The surface we want to cover belongs to an ANTAR domain-containing protein from Streptomyces. It is a stretch of β-sheet, with valines, threonines and a histidine in the middle and arginines around the rim, some of them on a neighbouring loop and helix.

Here is the target: MTAHGAVRVRAQGEVGEEEVTRLLAKLDAACGRLGLAAEGVLTVVRAQARHIRRPWCATARLLVHGTVLVVHAEEATARELADRLEDRVLARAGQAAHRRTHTPPPWRTAPGT

And here is the starting design, a 65-residue minibinder: NEEEIDEEKEKKIFKYFRIVRSLLSKRGDDAEYEKIRDRLEDLMEISIEAALEVIEKILRELESQ

Computed backbone of the complex, before any changes:
Amino acid sequence: MTAHGAVRVRAQGEVGEEEVTRLLAKLDAACGRLGLAAEGVLTVVRAQARHIRRPWCATARLLVHGTVLVVHAEEATARELADRLEDRVLARAGQAAHRRTHTPPPWRTAPGT
Amino acid sequence: NEEEIDEEKEKKIFKYFRIVRSLLSKRGDDAEYEKIRDRLEDLMEISIEAALEVIEKILRELESQ
Repeated sequence: MTAHGAVRVRAQGEVGEEEVTRLLAKLDAACGRLGLAAEGVLTVVRAQARHIRRPWCATARLLVHGTVLVVHAEEATARELADRLEDRVLARAGQAAHRRTHTPPPWRTAPGT
Repeated sequence: NEEEIDEEKEKKIFKYFRIVRSLLSKRGDDAEYEKIRDRLEDLMEISIEAALEVIEKILRELESQ
């Protein structure tokens, strides 16, 4: 079976190819620990204003076991952002697995509507 | 396709996350930021428009304090 999953990247601001490669490697590593190939969309923005303490921001939208998982982070450097995204993918994947087995999605209303 | 993320809405959400975090950090409420972030991540998994509406409301509430 050929994997069709890939992470599409949307970058804004001064975001180089090396930083994107690092971010993708961390997403691959996190998804690999979940037994998955990384698949989805990574949006990364480097804010340019001088007063911003954490200008490296990203949201990853990943397909995990048939559902979308979203993680968001902001950090001072691209390296820190990449590490944080990996950590948060693993943490939120655990939360999502808990929700699939114990609780319906929080946006659903009670029966009767 | 219809499943693609609206880039303009993502730019707004990134900006709002940054502002909300800045305001809460000035108040020493980093833990509250993490709760808000987690809630918004849950919403973004379902509807980016819903997430935008909620983070805008949160920002207005923080700015009124």

Nothing here has been measured: the structures are predictions, and every verdict on binding is drawn from them. The binder lays two helices against the sheet. Each variant is made from, and compared with, the best design so far, which I call the parent sequence.

We begin with F14→A and R37→D. On the binder's first helix, F14 lies across the target's T43, V45, C57, A58, T59 and H72. On its second, R37 rests against the target's R88, despite their shared charge. The pair is predicted to be severely damaging, and no reliable complex emerges. Removing a ring from the middle of the sheet is a plausible cause, but we cannot separate it from the charge reversal.

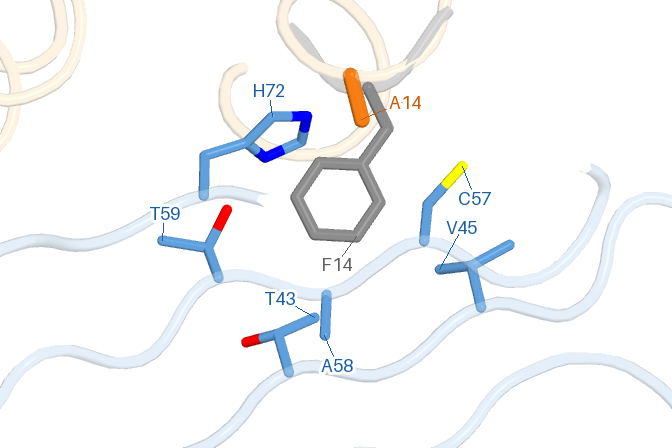
F14→A near the target's T43, V45, C57, A58, T59 and H72, with the variant overlaid on the earlier pose; in close-ups, old side chains are gray, new ones orange and target residues blue. The close-ups each come from a single predicted structure, whose polar contacts are dashed; the discussion ignores those that don't recur across predictions.

One helical turn along, we try F17→Q. This phenylalanine has a single partner, the target's H72. The substitution is predicted to impair binding badly. Glutamine still reaches H72, though the binder's E45 loses touch with the target's V68. Mere contact, it seems, is insufficient, and a flexible amide may be a poor replacement for a flat, nonpolar ring beside the histidine.

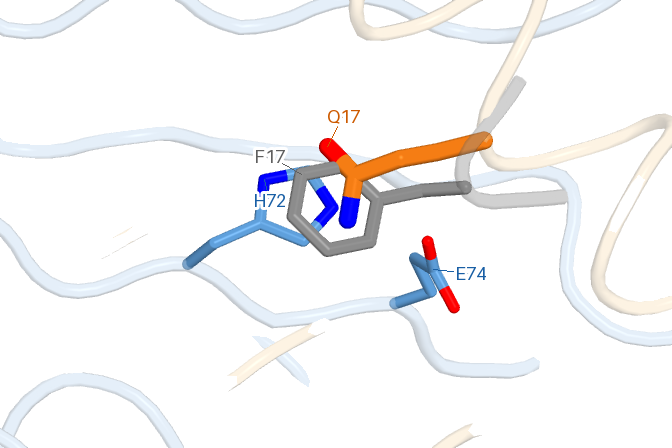
F17→Q with the target's H72 and E74.

Now take E41→P with I46→M. The binder's E41 touches the target's V70, V71 and H72, hydrogen-bonds to the H72 backbone, and forms salt bridges with R88 and R92. I46 has no lasting partner on the target. Together they are predicted to be very damaging, leaving the binder without a convincing placement. I suspect the proline, which removes the charge and tends to break a helix, although the methionine is not tested alone.

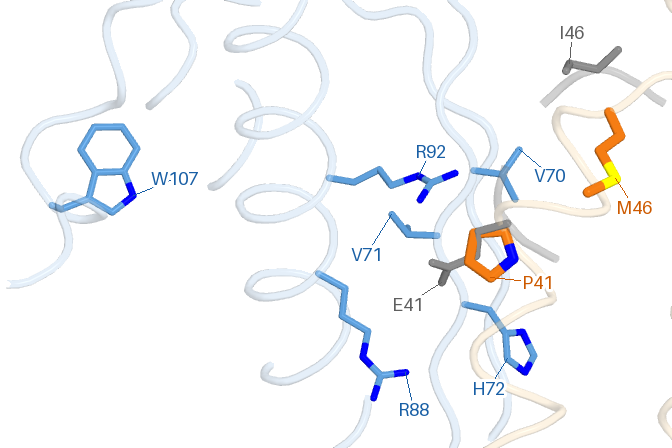
E41→P and I46→M, shown with the target's V70, V71, H72, R88, R92 and W107.

What about R21→K? The binder's arginine lies against the target's R54 and holds E74 through both a salt bridge and a hydrogen bond to its backbone. Lysine is predicted to impair binding sharply, and the complex is no longer modelled with confidence. The charge is unchanged, so shape is the likely issue. Arginine's flat guanidinium group can donate hydrogen bonds in several directions and stack against another arginine, which lysine's tip cannot match.

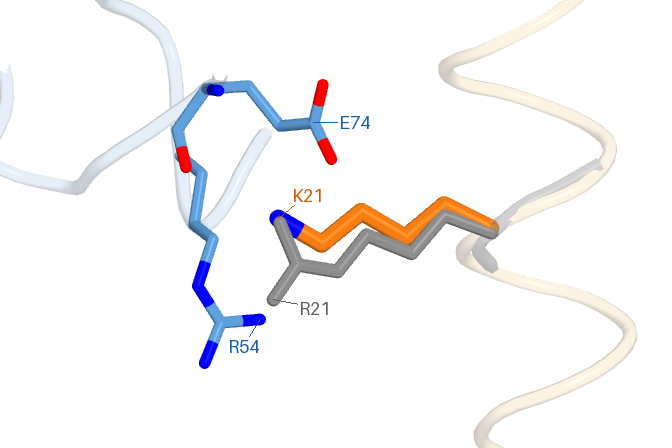
R21→K beside the target's R54 and E74, with the variant superimposed on the earlier pose.

Further along that helix comes S25→E, at a serine that makes no regular contact with the target. This one is predicted to improve binding. The glutamate forms salt bridges with R53 and R54 on the target's loop, so it probably supplies the reach and negative charge that serine lacks. E25 joins the parent sequence.

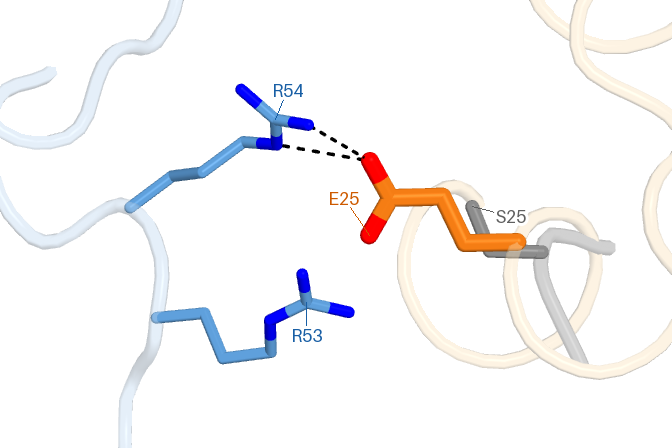
S25→E with the target's R53 and R54.

Next we combine Y33→K and E45→K. The binder's Y33 touches and hydrogen-bonds to the target's E74. E45 lies along V68, L69 and V70, with a hydrogen bond to the V70 backbone and a salt bridge to R92. The predicted damage is large. K33 finds no stable partner, K45 sits near the target's positive R99, and the binder's E10 and F14 both lose T43. The missing tyrosine, charge repulsion, or both could be responsible.

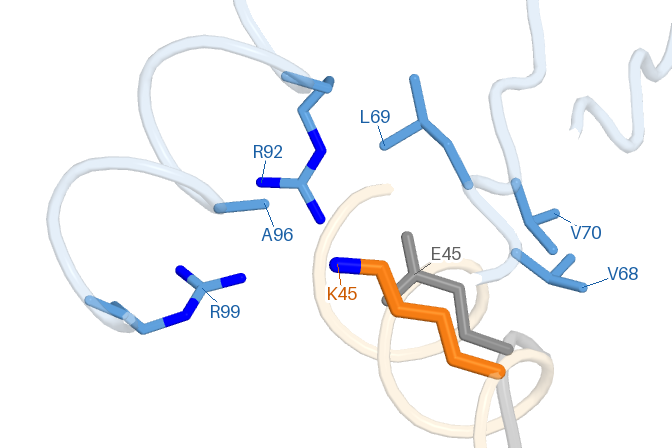
E45→K amid the target's V68, L69, V70, R92, A96 and R99.

Near the start of the first helix we make E7→K, where the glutamate only grazes the target's R10. The change is predicted to be highly damaging, and no dependable binding mode is found. So faint a contact hardly explains this, though turning a negative charge positive beside an arginine could create repulsion.

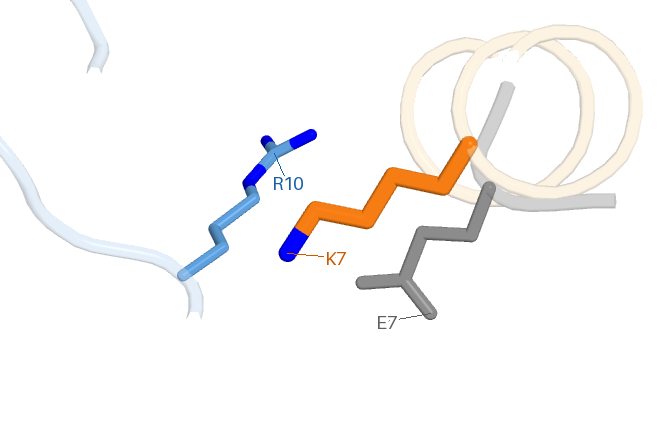
E7→K near the target's R10, with the variant placed on the earlier pose.

Now consider K11→F with E45→A. The binder's K11 just brushes the target's Q12, while E45 still has its contacts with V68, L69, V70 and R92. This combination is predicted to be advantageous. F11 covers Q12, T43 and V45. A45 keeps contact with V68 and V70 while giving up the hydrogen bond and salt bridge, and the binder's D38 gains a backbone hydrogen bond with the target's R92. Nonpolar side chains may suit these valine-rich patches, but neither substitution can claim the credit alone. Both enter the parent sequence, alongside E25.

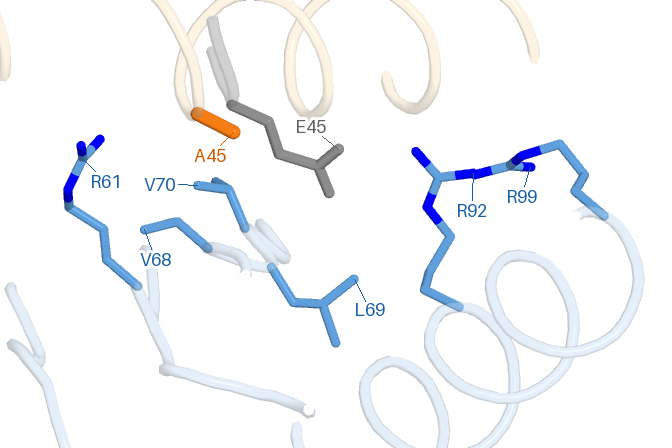
E45→A with the target's R61, V68, L69, V70, R92 and R99.

We turn to D6→E, in the binder's opening loop, where the aspartate has no consistent target contact. It is predicted to be tolerated, with no clear gain. The glutamate finds no partner either. Elsewhere, the binder's E3 and E10 pair with the target's R10, while I5 leaves R61. Keeping the charge at a position away from the target seems to matter little, and we keep the parent sequence.

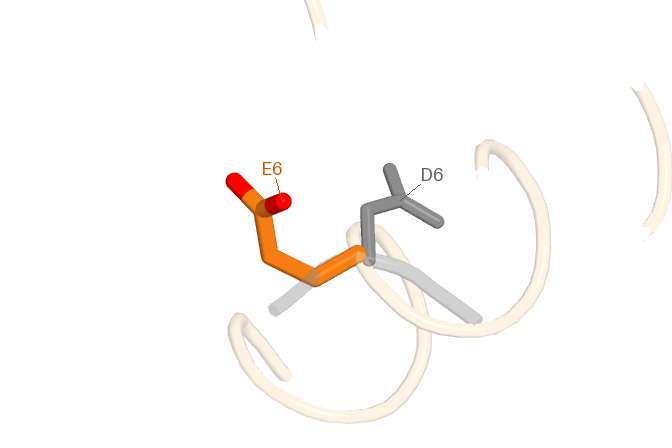
D6→E, with no target residue near enough to draw.

Our next variant carries Y33→E and E41→F. Y33 supplies a hydrogen bond to the target's E74, and E41 links the H72 backbone with R88 and R92. Binding is predicted to be greatly impaired, with no trustworthy arrangement of the two chains. Either change offers an explanation: one brings an acid toward the acidic E74, and the other puts a bulky, uncharged ring where a carboxylate meets arginines.

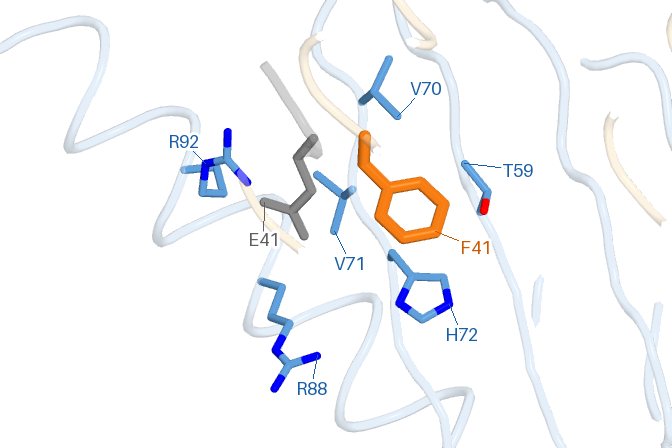
E41→F with the target's T59, V70, V71, H72, R88 and R92.

We revisit position 11 with F11→L, replacing the ring that covers the target's Q12, T43 and V45. Leucine is predicted to be tolerated, performing about as well. It retains only Q12, while the binder's E10 gains a salt bridge to R10. The ring's wider coverage therefore looks dispensable, which cautions us against crediting it for the earlier improvement. F11 stays in the parent sequence.

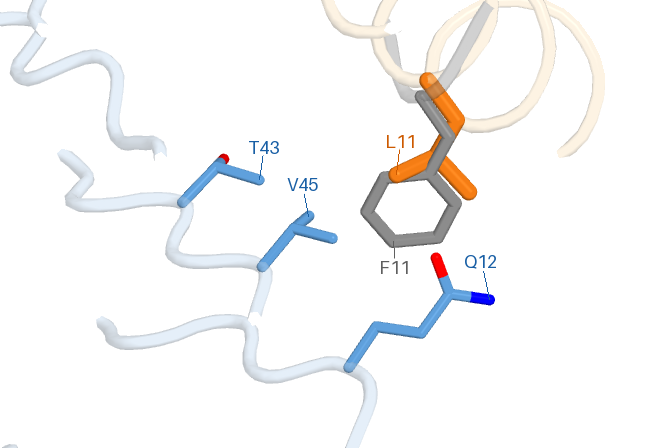
F11→L beside the target's Q12, T43 and V45.

On the second helix we try D38→W. The aspartate forms a salt bridge with the target's R88 and touches R92, with a backbone hydrogen bond there too. The effect on binding is predicted to be neutral. Tryptophan keeps the R92 interactions and reaches Q95. Both position 38 and E41 lose their salt bridges to R88, but the binder's E34 forms one instead. That handover may offset the loss; with no net gain, we retain D38.

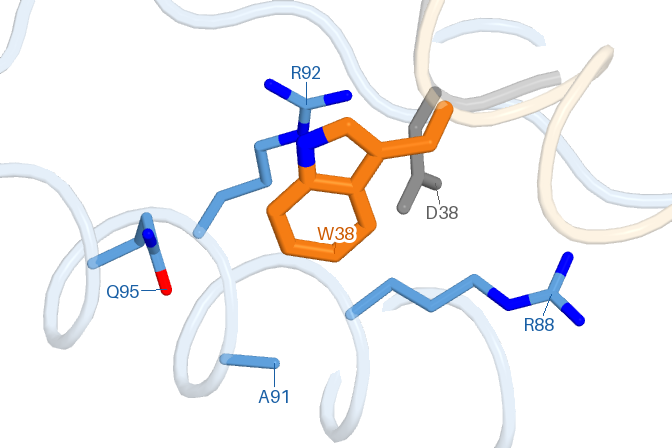
D38→W with the target's R88, A91, R92 and Q95.

Next door is R37→S. This arginine leans on the target's R88 and sits close to R84, positive among positives. Serine is predicted to be strongly damaging. It makes only glancing contact with H72 and R88, and although the binder's E34 gains a salt bridge to R84, E25 loses its bridge to R53. The long side chain's packing apparently outweighs any repulsion, which would also fit the earlier result with aspartate here.

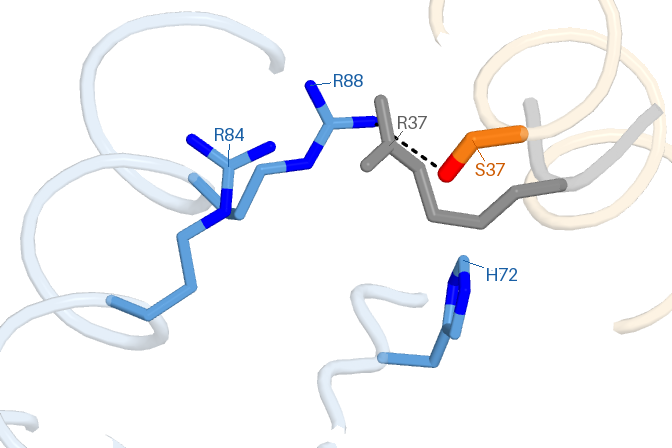
R37→S with the target's H72, R84 and R88.

At the amino terminus we make N1→S and E2→Q. N1 has no settled contact, whereas E2 touches the target's R8 and V41, with a salt bridge to R8 and a backbone hydrogen bond to R10. Both together are predicted to be tolerated, leaving binding much as before. Neither new residue holds the target, but the binder's E3 and E10 pair with R10. This acidic end seems able to trade one contact for another. The parent sequence stands.

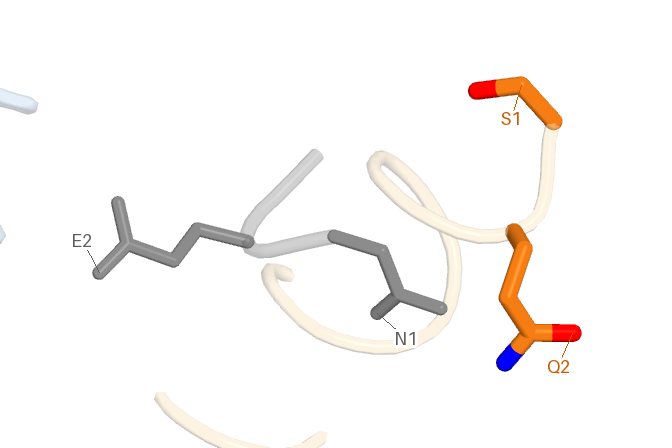
N1→S and E2→Q, with the old binder overlaid on the new pose and no target residue close enough to show.

Nearby, we try E3→Q with E7→D. E3 scarcely meets the target's R8 and R10, while E7, in the present parent sequence, lies against R10 and forms a salt bridge. The predicted effect is negligible, so neither is carried forward. Q3 has no steady partner, D7 keeps the bridge, and the binder's E10 adds another to R10. Set beside the lysine result, this suggests that charge matters more than length at position 7.

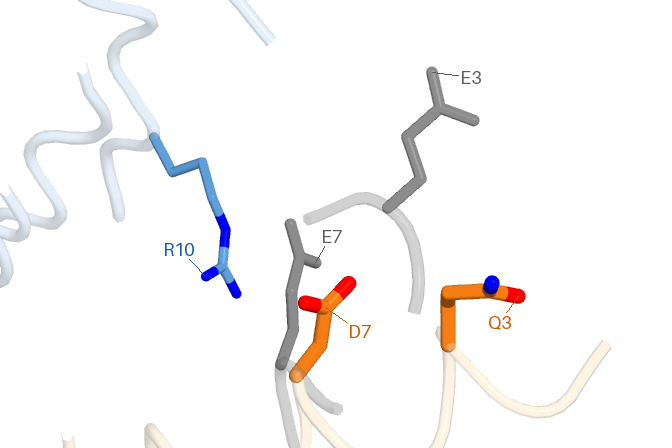
E3→Q and E7→D by the target's R10, with the old binder superimposed on the new pose.

Then comes R18→L with E41→D. The binder's R18 touches the target's I52, and E41 has its network with V70, V71, H72, R88 and R92. This variant is predicted to impair binding substantially. L18 actually touches more, reaching C57 and E74 as well as I52. D41 keeps the H72 hydrogen bond and the bridge to R88, but loses the one to R92. Aspartate may be too short to span both arginines, though leucine beside the charged E74 could also be costly.

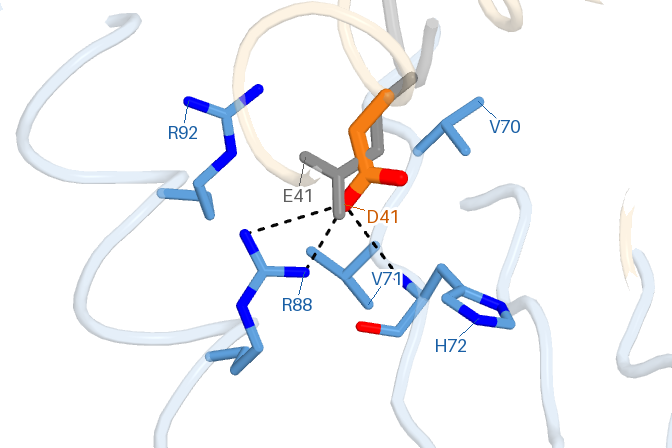
E41→D with the target's V70, V71, H72, R88 and R92.

We also test F17→A with E41→L. Both original residues engage the target's H72, F17 through its ring and E41 through a hydrogen bond to the backbone, in addition to its salt bridges. The pair is predicted to be severely damaging, and no credible complex is obtained. Alanine removes the ring and leucine removes the charge. Given the glutamine result at position 17, losing the ring might be enough by itself.

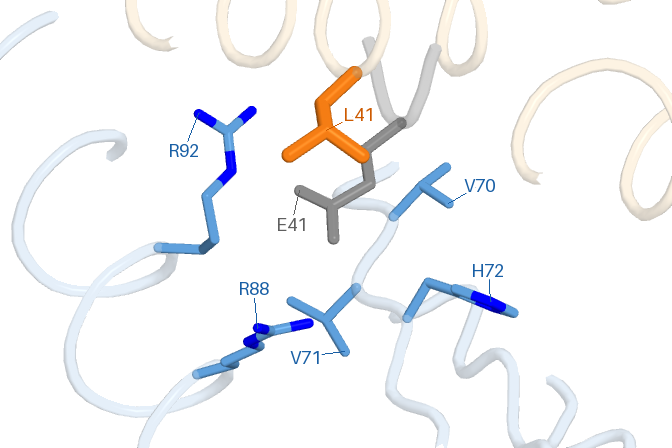
E41→L with the target's V70, V71, H72, R88 and R92.

The best design overall therefore carries K11→F, S25→E and E45→A. It is predicted to bind better than the starting design, and its interface is modelled with confidence.

Here is its sequence: NEEEIDEEKEFKIFKYFRIVRSLLEKRGDDAEYEKIRDRLEDLMAISIEAALEVIEKILRELESQ

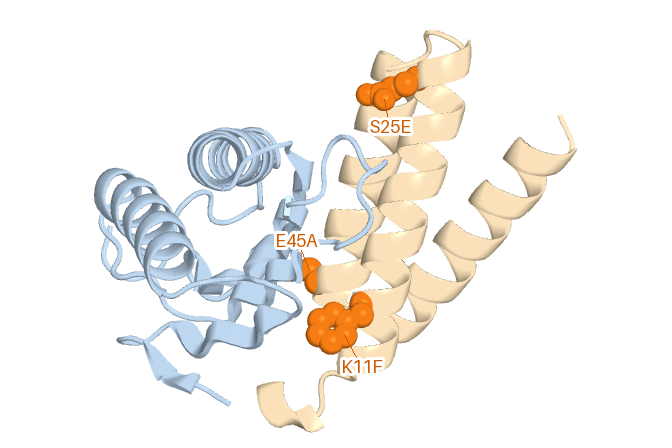
The whole final complex, with the target in pale blue, the binder in pale orange and side chains that differ from the start as orange spheres.

So what does this target want? Over the middle of its sheet, the predictions favor nonpolar cover: the binder's F14 across the patch around V45 and T59, and F17 against H72. Phenylalanine or leucine serves at position 11, and a small alanine fits at 45, beside the target's V68 and V70.

Around the rim, they favor well-placed acids on the binder: E25 for the target's R53 and R54, E41 for R88 and R92, and either acid at position 7 for R10. They also favor keeping the binder's R21 and Y33 toward the target's E74, and R37 against R88. The evidence for F14, Y33 and E41 is less direct, since each changes only alongside another residue.

The binder's first few residues and position 38 appear to allow some freedom. What the predictions discourage is giving up the central rings, turning acids into lysines near the target's arginines, and replacing R21 or R37 on the basis of charge alone, because at those two positions the shape of the side chain seems to count as well.